Client: What chemical problem does this site on alcohol dehydrogenase 2 from Bacillota pose?

Consultant: Its strands and loops mix greasy side chains with charged and polar groups. A binder has to cover the former without depriving the latter of hydrogen-bond partners.

Client: Here is the target: MECKKAFISTGKFSTKNGTVEKVTKILEDVGVDYVVYNEAKPNLTVKNVEDGLKILKKENCDIVISIGGGSPQDCGKAIAVLATNGGKINDYEGINKTSKKSLPIVAIATTAGTSAEVTINYVITDEERHVKMIMVDNNALATMTVNDPELMISMPPALTAATGMDALTHAV

And the starting binder, our first reference: LPAWMERLIRAGRADARRELSKLGPVASIRLIDFRPWRDEEGRTHLIAVFNVRLRNGDKYMYAVSLLLNGRVTYRDHKKQ

The predicted pose of the binder on its target:
């Protein structure tokens, strides 16, 4: 299986502080294309997820990279789940409602991050019903987690593990 | 762990025991997942997830979210 393009779930903070640029430079160095979705906001909504999913599908992304705190990580989980399971994110509210593993997820923890990068839970606001939907699903667990201080060392192996591809071949 | 997380995990475990004992005697409750999150009003919650085993051998996953004051705002379970 060949990784063609990464979908990057992130927010404005990680874009402004240079963290996203660190990641995209590594991707460029190893020959992995990407698209950045930096609209994950503190109150992540169903619409945010749907908008990101449209971009993932249009760009034919086959891996999700989540960068930042809770909302970017939750957004990445939701989009990766929908990419393989279909339907609407509301269909997955509750415990283990999916039937398939998500797309591979590489979760990048920052020094300001939360524990969301290593959990199976995620939270999406359904503005239509005025509720916070909680999903708990083993199929949403990140394939790999990368700490920000280790990006230059850890990320090429994490991409290989997540995709089953030797991403280091492109960099060497 | 910070003391407030330990307190909320204990409260979540107690909630799991209370709710699932309605189905039968509880044999064990094991924490498998937790993290803080903030709602749009800035309030901190803790999500905690447990594997619960009844004495009859039935297994459940139990999920709970709690505010800092210990109030449960979400609970659910599913037989495994």
């Amino acid at each position: 299986m060949e990784c063609k393009k990464a979908f990057i779930s992130t927010g404005k903070f990680s874009t402004k502080n240079g963290t996203v640029e660190k990641v995209t430079k590594i991707l460029e160095d190893v020959g992995v294309d990407y698209v950045v979705y930096n609209e994950a906001k503190p109150n992540l909504t169903v619409k945010n997820v749907e908008d990101g999913l449209k971009i993932l599908k249009k760009e034919n992304c086959d891996i999700v990279i989540s960068i930042g705190g809770g909302s970017p990580q939750d957004c990445g989980k939701a989009i990766a789940v929908l990419a393989t399971n279909g339907g609407k994110i509301n269909d997955y509210e509750g415990i283990n409602k999916t039937s398939k593993k998500s797309l591979p997820i590489v979760a990048i923890a920052t020094t300001a991050g939360t524990s969301a990068e290593v959990t199976i839970n995620y939270v999406i606001t359904d503005e239509e019903r005025h509720v916070k939907m909680i999903m708990v699903d083993n199929n949403a667990l990140a394939t790999m987690t990368v700490n920000d201080p280790e990006l230059m060392i850890s990320m090429p192996p994490a991409l290989t593990a997540a995709t089953g591809m030797d991403a280091l071949t492109h960099a060497v | 762990l910070p003391a407030w997380m330990e307190r909320l995990i204990r409260a979540g475990r107690a909630d799991a025991r209370r709710e699932l004992s309605k189905l039968g005697p509880v044999a064990s409750i094991r924490l498998i997942d937790f993290r803080p999150w903030r709602d749009e009003e800035g309030r901190t919650h803790l999500i905690a997830v447990f594997n619960v085993r009844l004495r009859n051998g039935d297994k459940y996953m139990y999920a709970v979210s709690l505010l800092l004051n210990g109030r449960v705002t979400y609970r659910d379970h599913k037989k495994q």

Consultant: This 80-residue minibinder meets the site with four strands. Every structure and binding effect I describe, however plausible, is computed rather than measured.

Client: Does the M61K variant bind more tightly or more loosely than the reference?

Consultant: Neither; it is predicted to bind about as well. The binder's Met61, on strand 3, rests against target Ile95 and Ile120. Lysine keeps only Ile95, perhaps using its hydrocarbon stem. The reference stays.

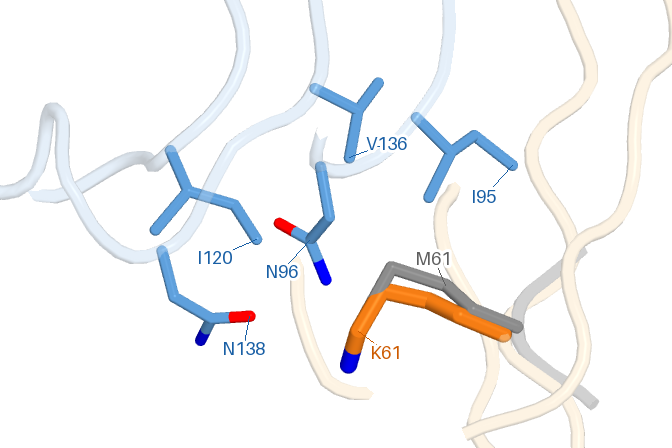
M61K, with the old side chain gray, the new one orange, and target residues including Ile95 and Ile120 blue. Dashes in these pictures mark polar contacts in a single prediction; only those that persist from model to model count as bonds in the text.

Client: True or false: F34Y boosts affinity.

Consultant: True, predicted affinity goes up, and this becomes the reference. The binder's Phe34, on strand 1, just grazes target Ser115 and Thr119. Tyrosine adds a hydroxyl and a faint touch on Asn121, too little to explain the gain.

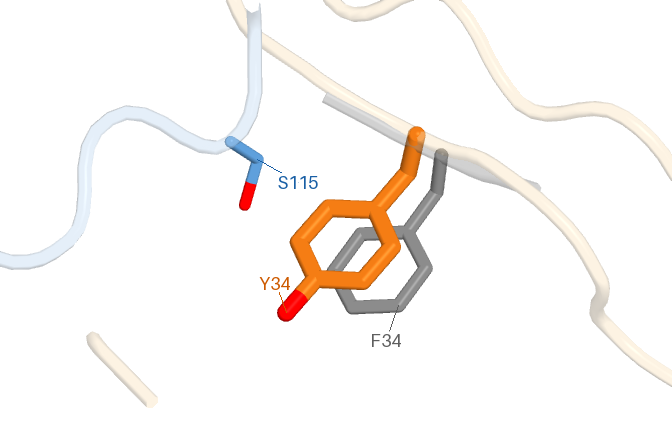
F34Y beside target Ser115.

Client: Is I47K with M61D an improvement?

Consultant: No, it is a large predicted step backward, with no reliable bound structure. The binder's Ile47, on strand 2, lies against target Asn121 and Ile134, and Met61 covers two isoleucines. Burying charges there is probably costly, though neither mutation is isolated.

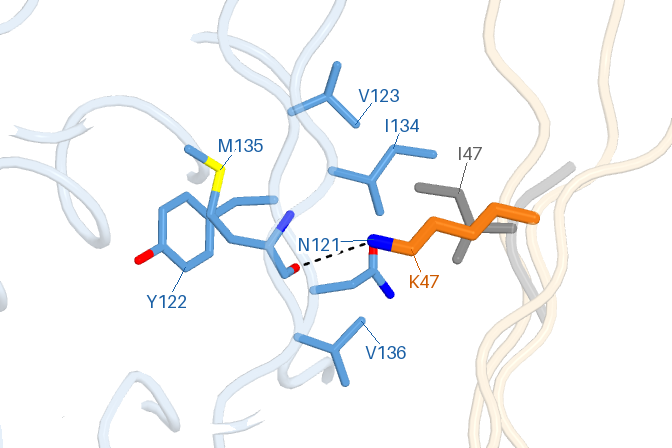
I47K among target residues including Asn121 and Ile134.

Client: My colleague thinks W37M with I47D binds more poorly. Is that so?

Consultant: Yes, far more poorly in the prediction, which finds no convincing placement. The binder's Trp37, on strand 1, covers target Val123 and Lys132. Methionine gives up that broad ring, while aspartate puts a charge where Ile47 meets target Ile134. Either could hurt.

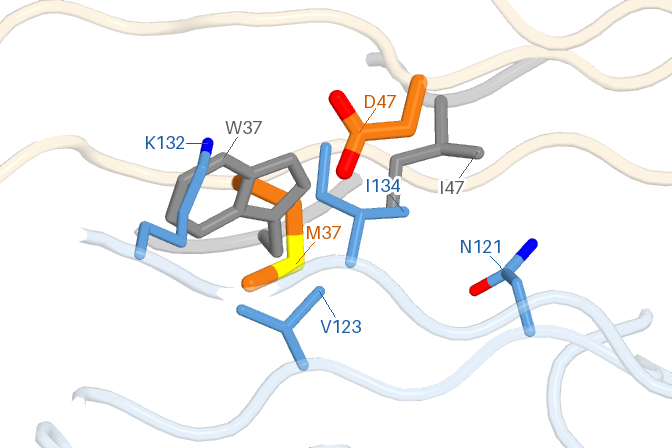
W37M and I47D with target Asn121, Val123, Lys132 and Ile134.

Client: Is D33Y with M61I expected to enhance or reduce affinity?

Consultant: Expected to reduce it sharply, leaving the docking uncertain. The binder's Asp33, on strand 1, nestles against target Thr119 and Ile120, hydrogen-bonding to the backbone of Ile120 and Asn121 and to the Asn121 side chain. A bulky tyrosine probably cannot reproduce that, and branched isoleucine may fit differently from Met61.

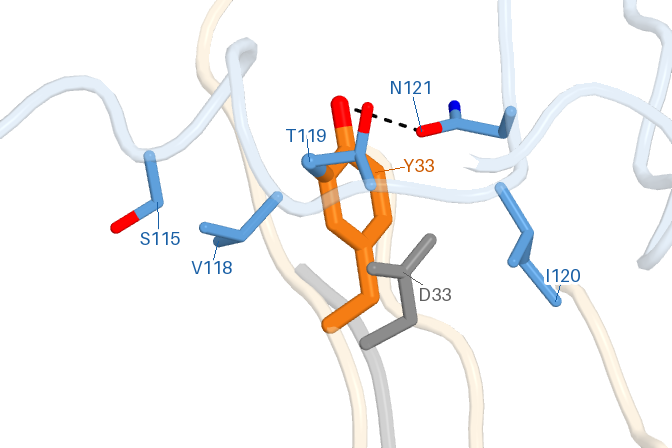
D33Y near target Thr119, Ile120 and Asn121.

Client: Does A63N bind more tightly or more loosely?

Consultant: More loosely, by prediction. The binder's Ala63, on strand 3, only brushes target Ile95 and Val136. Asparagine presses on both, presumably a poor setting for a polar amide. The binder's Met61 also loses target Ile120, and its Arg35 gains contact with target Ala116 but nears the like-charged Lys77.

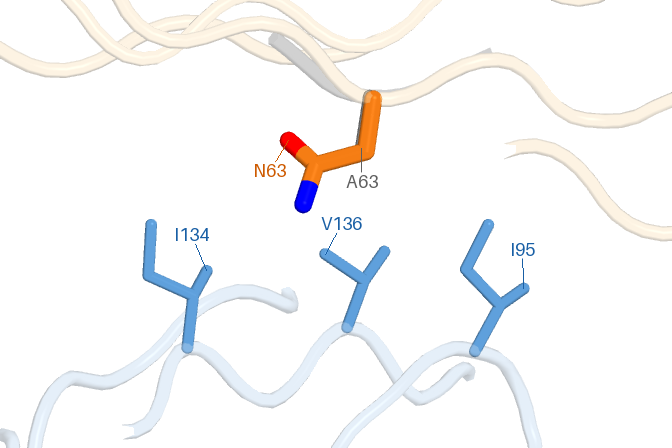
A63N with target Ile95, Ile134 and Val136.

Client: True or false: Y34R with M61N raises affinity.

Consultant: False; computed affinity goes down. The binder's Arg34 still skims target Ser115 and Thr119, while its Asn61 trades both isoleucine contacts for a hydrogen bond to target Asn96. Its Arg35 again approaches target Lys77. The new bond may not repay the lost nonpolar cover, but the two mutations are confounded.

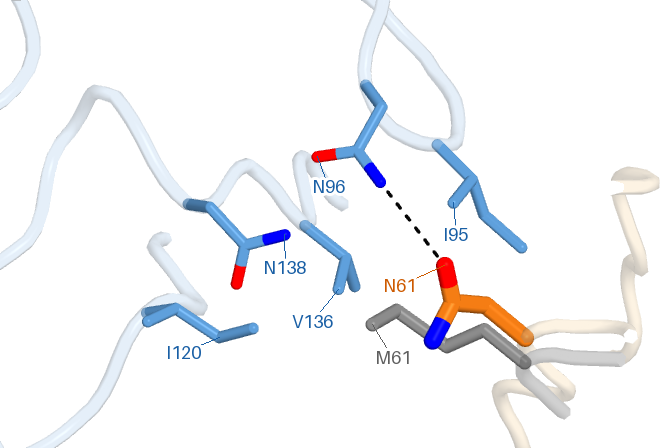
M61N near target Ile95, Asn96 and Ile120.

Client: Is Y34L with V49F an improvement?

Consultant: No, the model shows a big step backward and no trustworthy complex. The binder's Val49, on strand 2, sits against target Val136, where a phenyl ring may be too large. Leucine also removes the lightly touching ring at binder position 34, so crowding is only a guess.

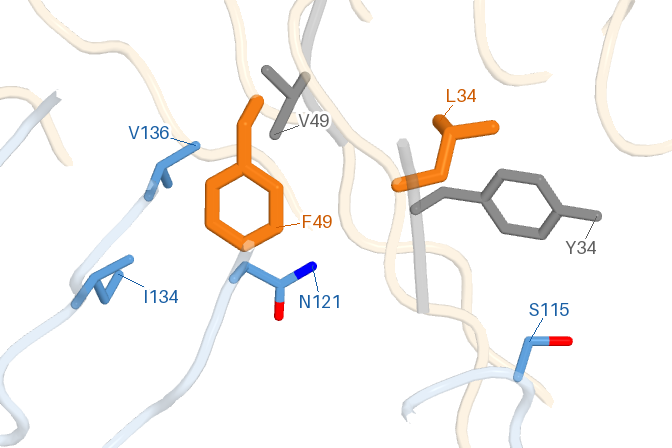
V49F and Y34L with target Ser115, Asn121, Ile134 and Val136.

Client: My colleague expects poorer binding from D33N with A63L. Do you agree?

Consultant: Yes, predicted binding is much poorer. The binder's Asn33 keeps target Thr119 and one hydrogen bond to Asn121, but loses Ile120 and both backbone bonds. An amide may accept those bonds less well than a carboxylate. The binder's Leu63 reaches target Ile95, Ile134 and Val136, yet its Trp37 and Met61 lose Val123 and Ile120, suggesting a shifted fit.

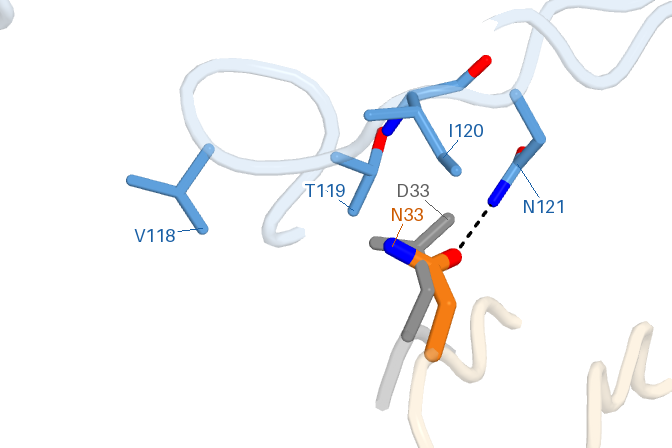
D33N with target Val118, Thr119, Ile120 and Asn121.

Client: Should R35H with E40S enhance or reduce affinity?

Consultant: It is expected to reduce it greatly. The binder's Arg35, on strand 1, forms a salt bridge with target Asp74 and a hydrogen bond to Asn121. Histidine, shorter and mostly neutral, merely leans on target Ala116 and Thr119. The binder's loop residue Glu40 hydrogen-bonds to target Asn43, whereas serine only grazes Lys132. Both polar losses could matter.

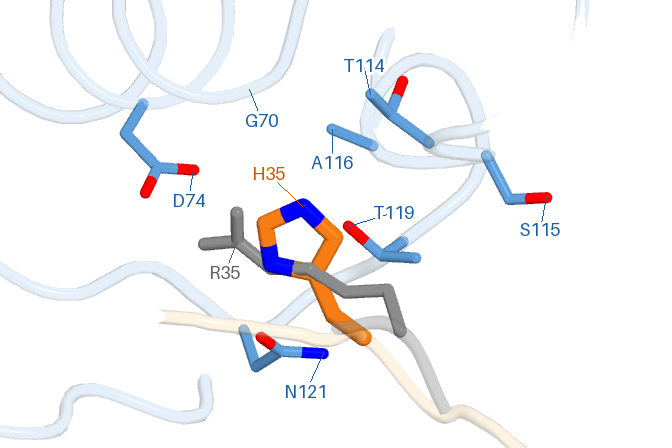
R35H among target residues including Asp74, Ala116, Thr119 and Asn121.

Client: Does M61L with Y74F bind more tightly or more loosely?

Consultant: Much more loosely, in the model. The binder's Leu61 keeps target Ile95, but both it and Asp33 lose Ile120. On strand 4, the binder's Phe74 meets target Ile134 just as tyrosine does. Since M61K also loses Ile120 without penalty, these contacts leave the size of the drop unexplained.

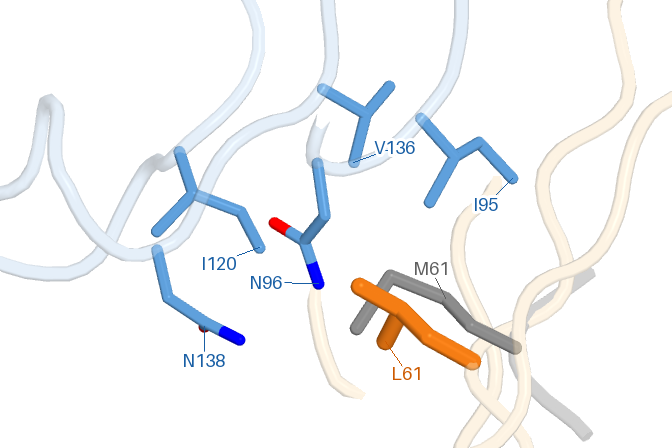
M61L near target Ile95 and Ile120.

Client: True or false: Y34A boosts affinity.

Consultant: False; predicted affinity stays level, and Tyr34 is kept. Alanine still skims target Ser115 and Thr119, though the binder's Asp33 loses its packing on Ile120 and its bond to the Asn121 backbone. The ring seems dispensable, which leaves tyrosine's advantage over phenylalanine unclear.

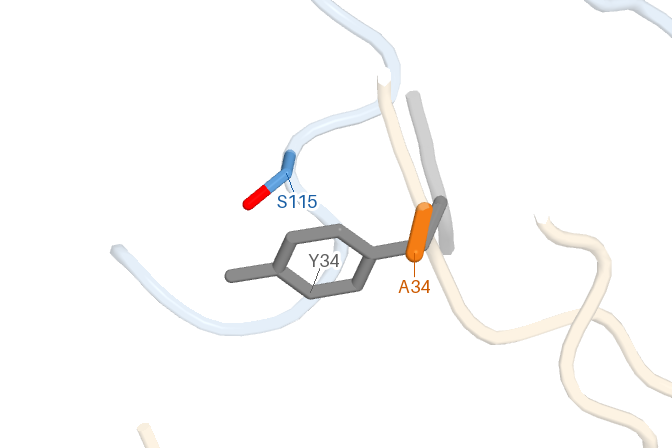
Y34A beside target Ser115.

Client: Is H77Y an improvement?

Consultant: No, it is computed to be on par, so the reference stands. At binder position 77, on strand 4, either ring makes only glancing contact with target Ile95, probably too little to matter.

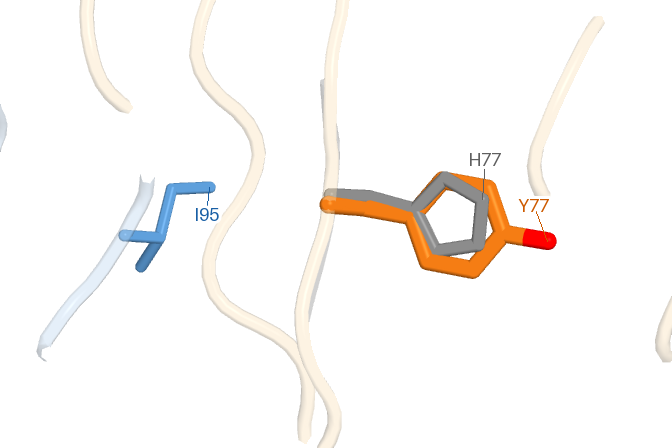
H77Y beside target Ile95.

Client: My colleague thinks W37F with S65V binds more poorly. Is that true?

Consultant: No, it is predicted to bind more strongly and becomes the reference. The binder's Phe37 keeps target Val123 and Lys132 and adds Ile134. On strand 3, Val65 settles against that same isoleucine, which serine hardly reaches, while the binder's Ile47 lets go of it. Better nonpolar cover of Ile134 is a plausible reason, with the credit belonging to the pair.

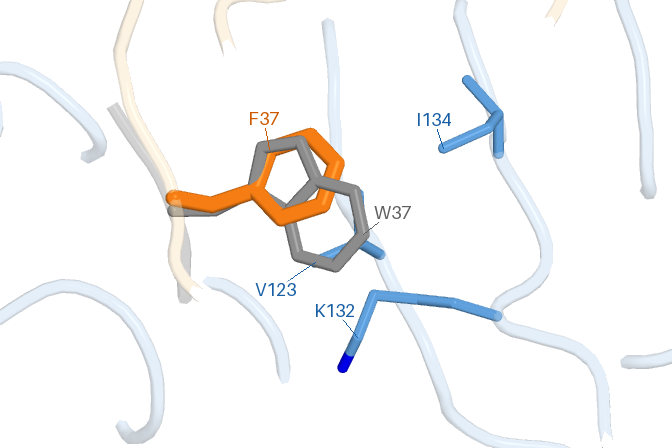
W37F with target Val123, Lys132 and Ile134.

Client: Is D33S expected to enhance or reduce affinity?

Consultant: Expected to reduce it. The binder's Ser33 keeps a hydrogen bond to target Asn121 but loses both backbone bonds and the snug fit against Thr119 and Ile120. As a lone mutation, it suggests that aspartate's reach and charge matter here.

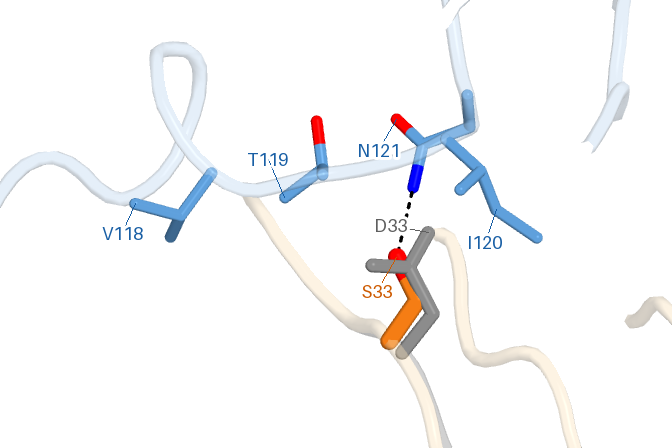
D33S with target Val118, Thr119, Ile120 and Asn121.

Client: Does D33L with A63E bind more tightly or more loosely?

Consultant: Far more loosely, by prediction, with no dependable binding geometry. Leucine's side chain cannot make the hydrogen bonds of the binder's Asp33, and glutamate brings a charge to where Ala63 now rests on target Ile95. Both look like chemical mismatches.

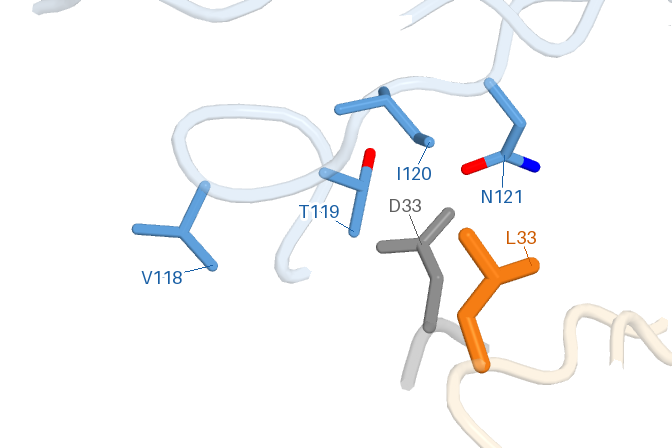
D33L with target Val118, Thr119, Ile120 and Asn121.

Client: Which design is best overall?

Consultant: The one carrying F34Y, W37F and S65V. It is predicted to bind far better than the start, with a confidently modelled interface.

Its sequence is: LPAWMERLIRAGRADARRELSKLGPVASIRLIDYRPFRDEEGRTHLIAVFNVRLRNGDKYMYAVVLLLNGRVTYRDHKKQ

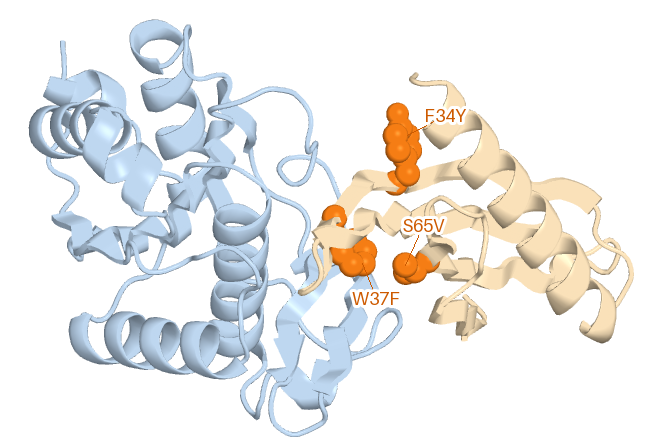
The final complex, with the target pale blue, the binder pale orange, and side chains that differ from the start as orange spheres.

Client: What does this target want from a binder?

Consultant: The predictions favor polar anchors beside closely fitted nonpolar side chains. Binder Asp33 bonds to target Ile120 and Asn121, and every variant replacing it fares worse. Binder Arg35 pairs with target Asp74, and Glu40 with Asn43, though those two are only tested together.

On the nonpolar side, they favor binder Phe37, Val65 and Tyr74 around target Ile134, Ile47 against Asn121, Val49 against Val136, and Met61 and a small Ala63 against Ile95. Binder Asp76 and Lys78 also meet Ile95, but are untested. Positions 34 and 77 are peripheral, although tyrosine is preferred to phenylalanine at 34.

Avoid a polar amide at binder position 63. On the weaker evidence of paired mutations, also avoid charges at 47 or 63, bulk at 49 or 63, and short polar residues at 61, where long-stemmed lysine is tolerated.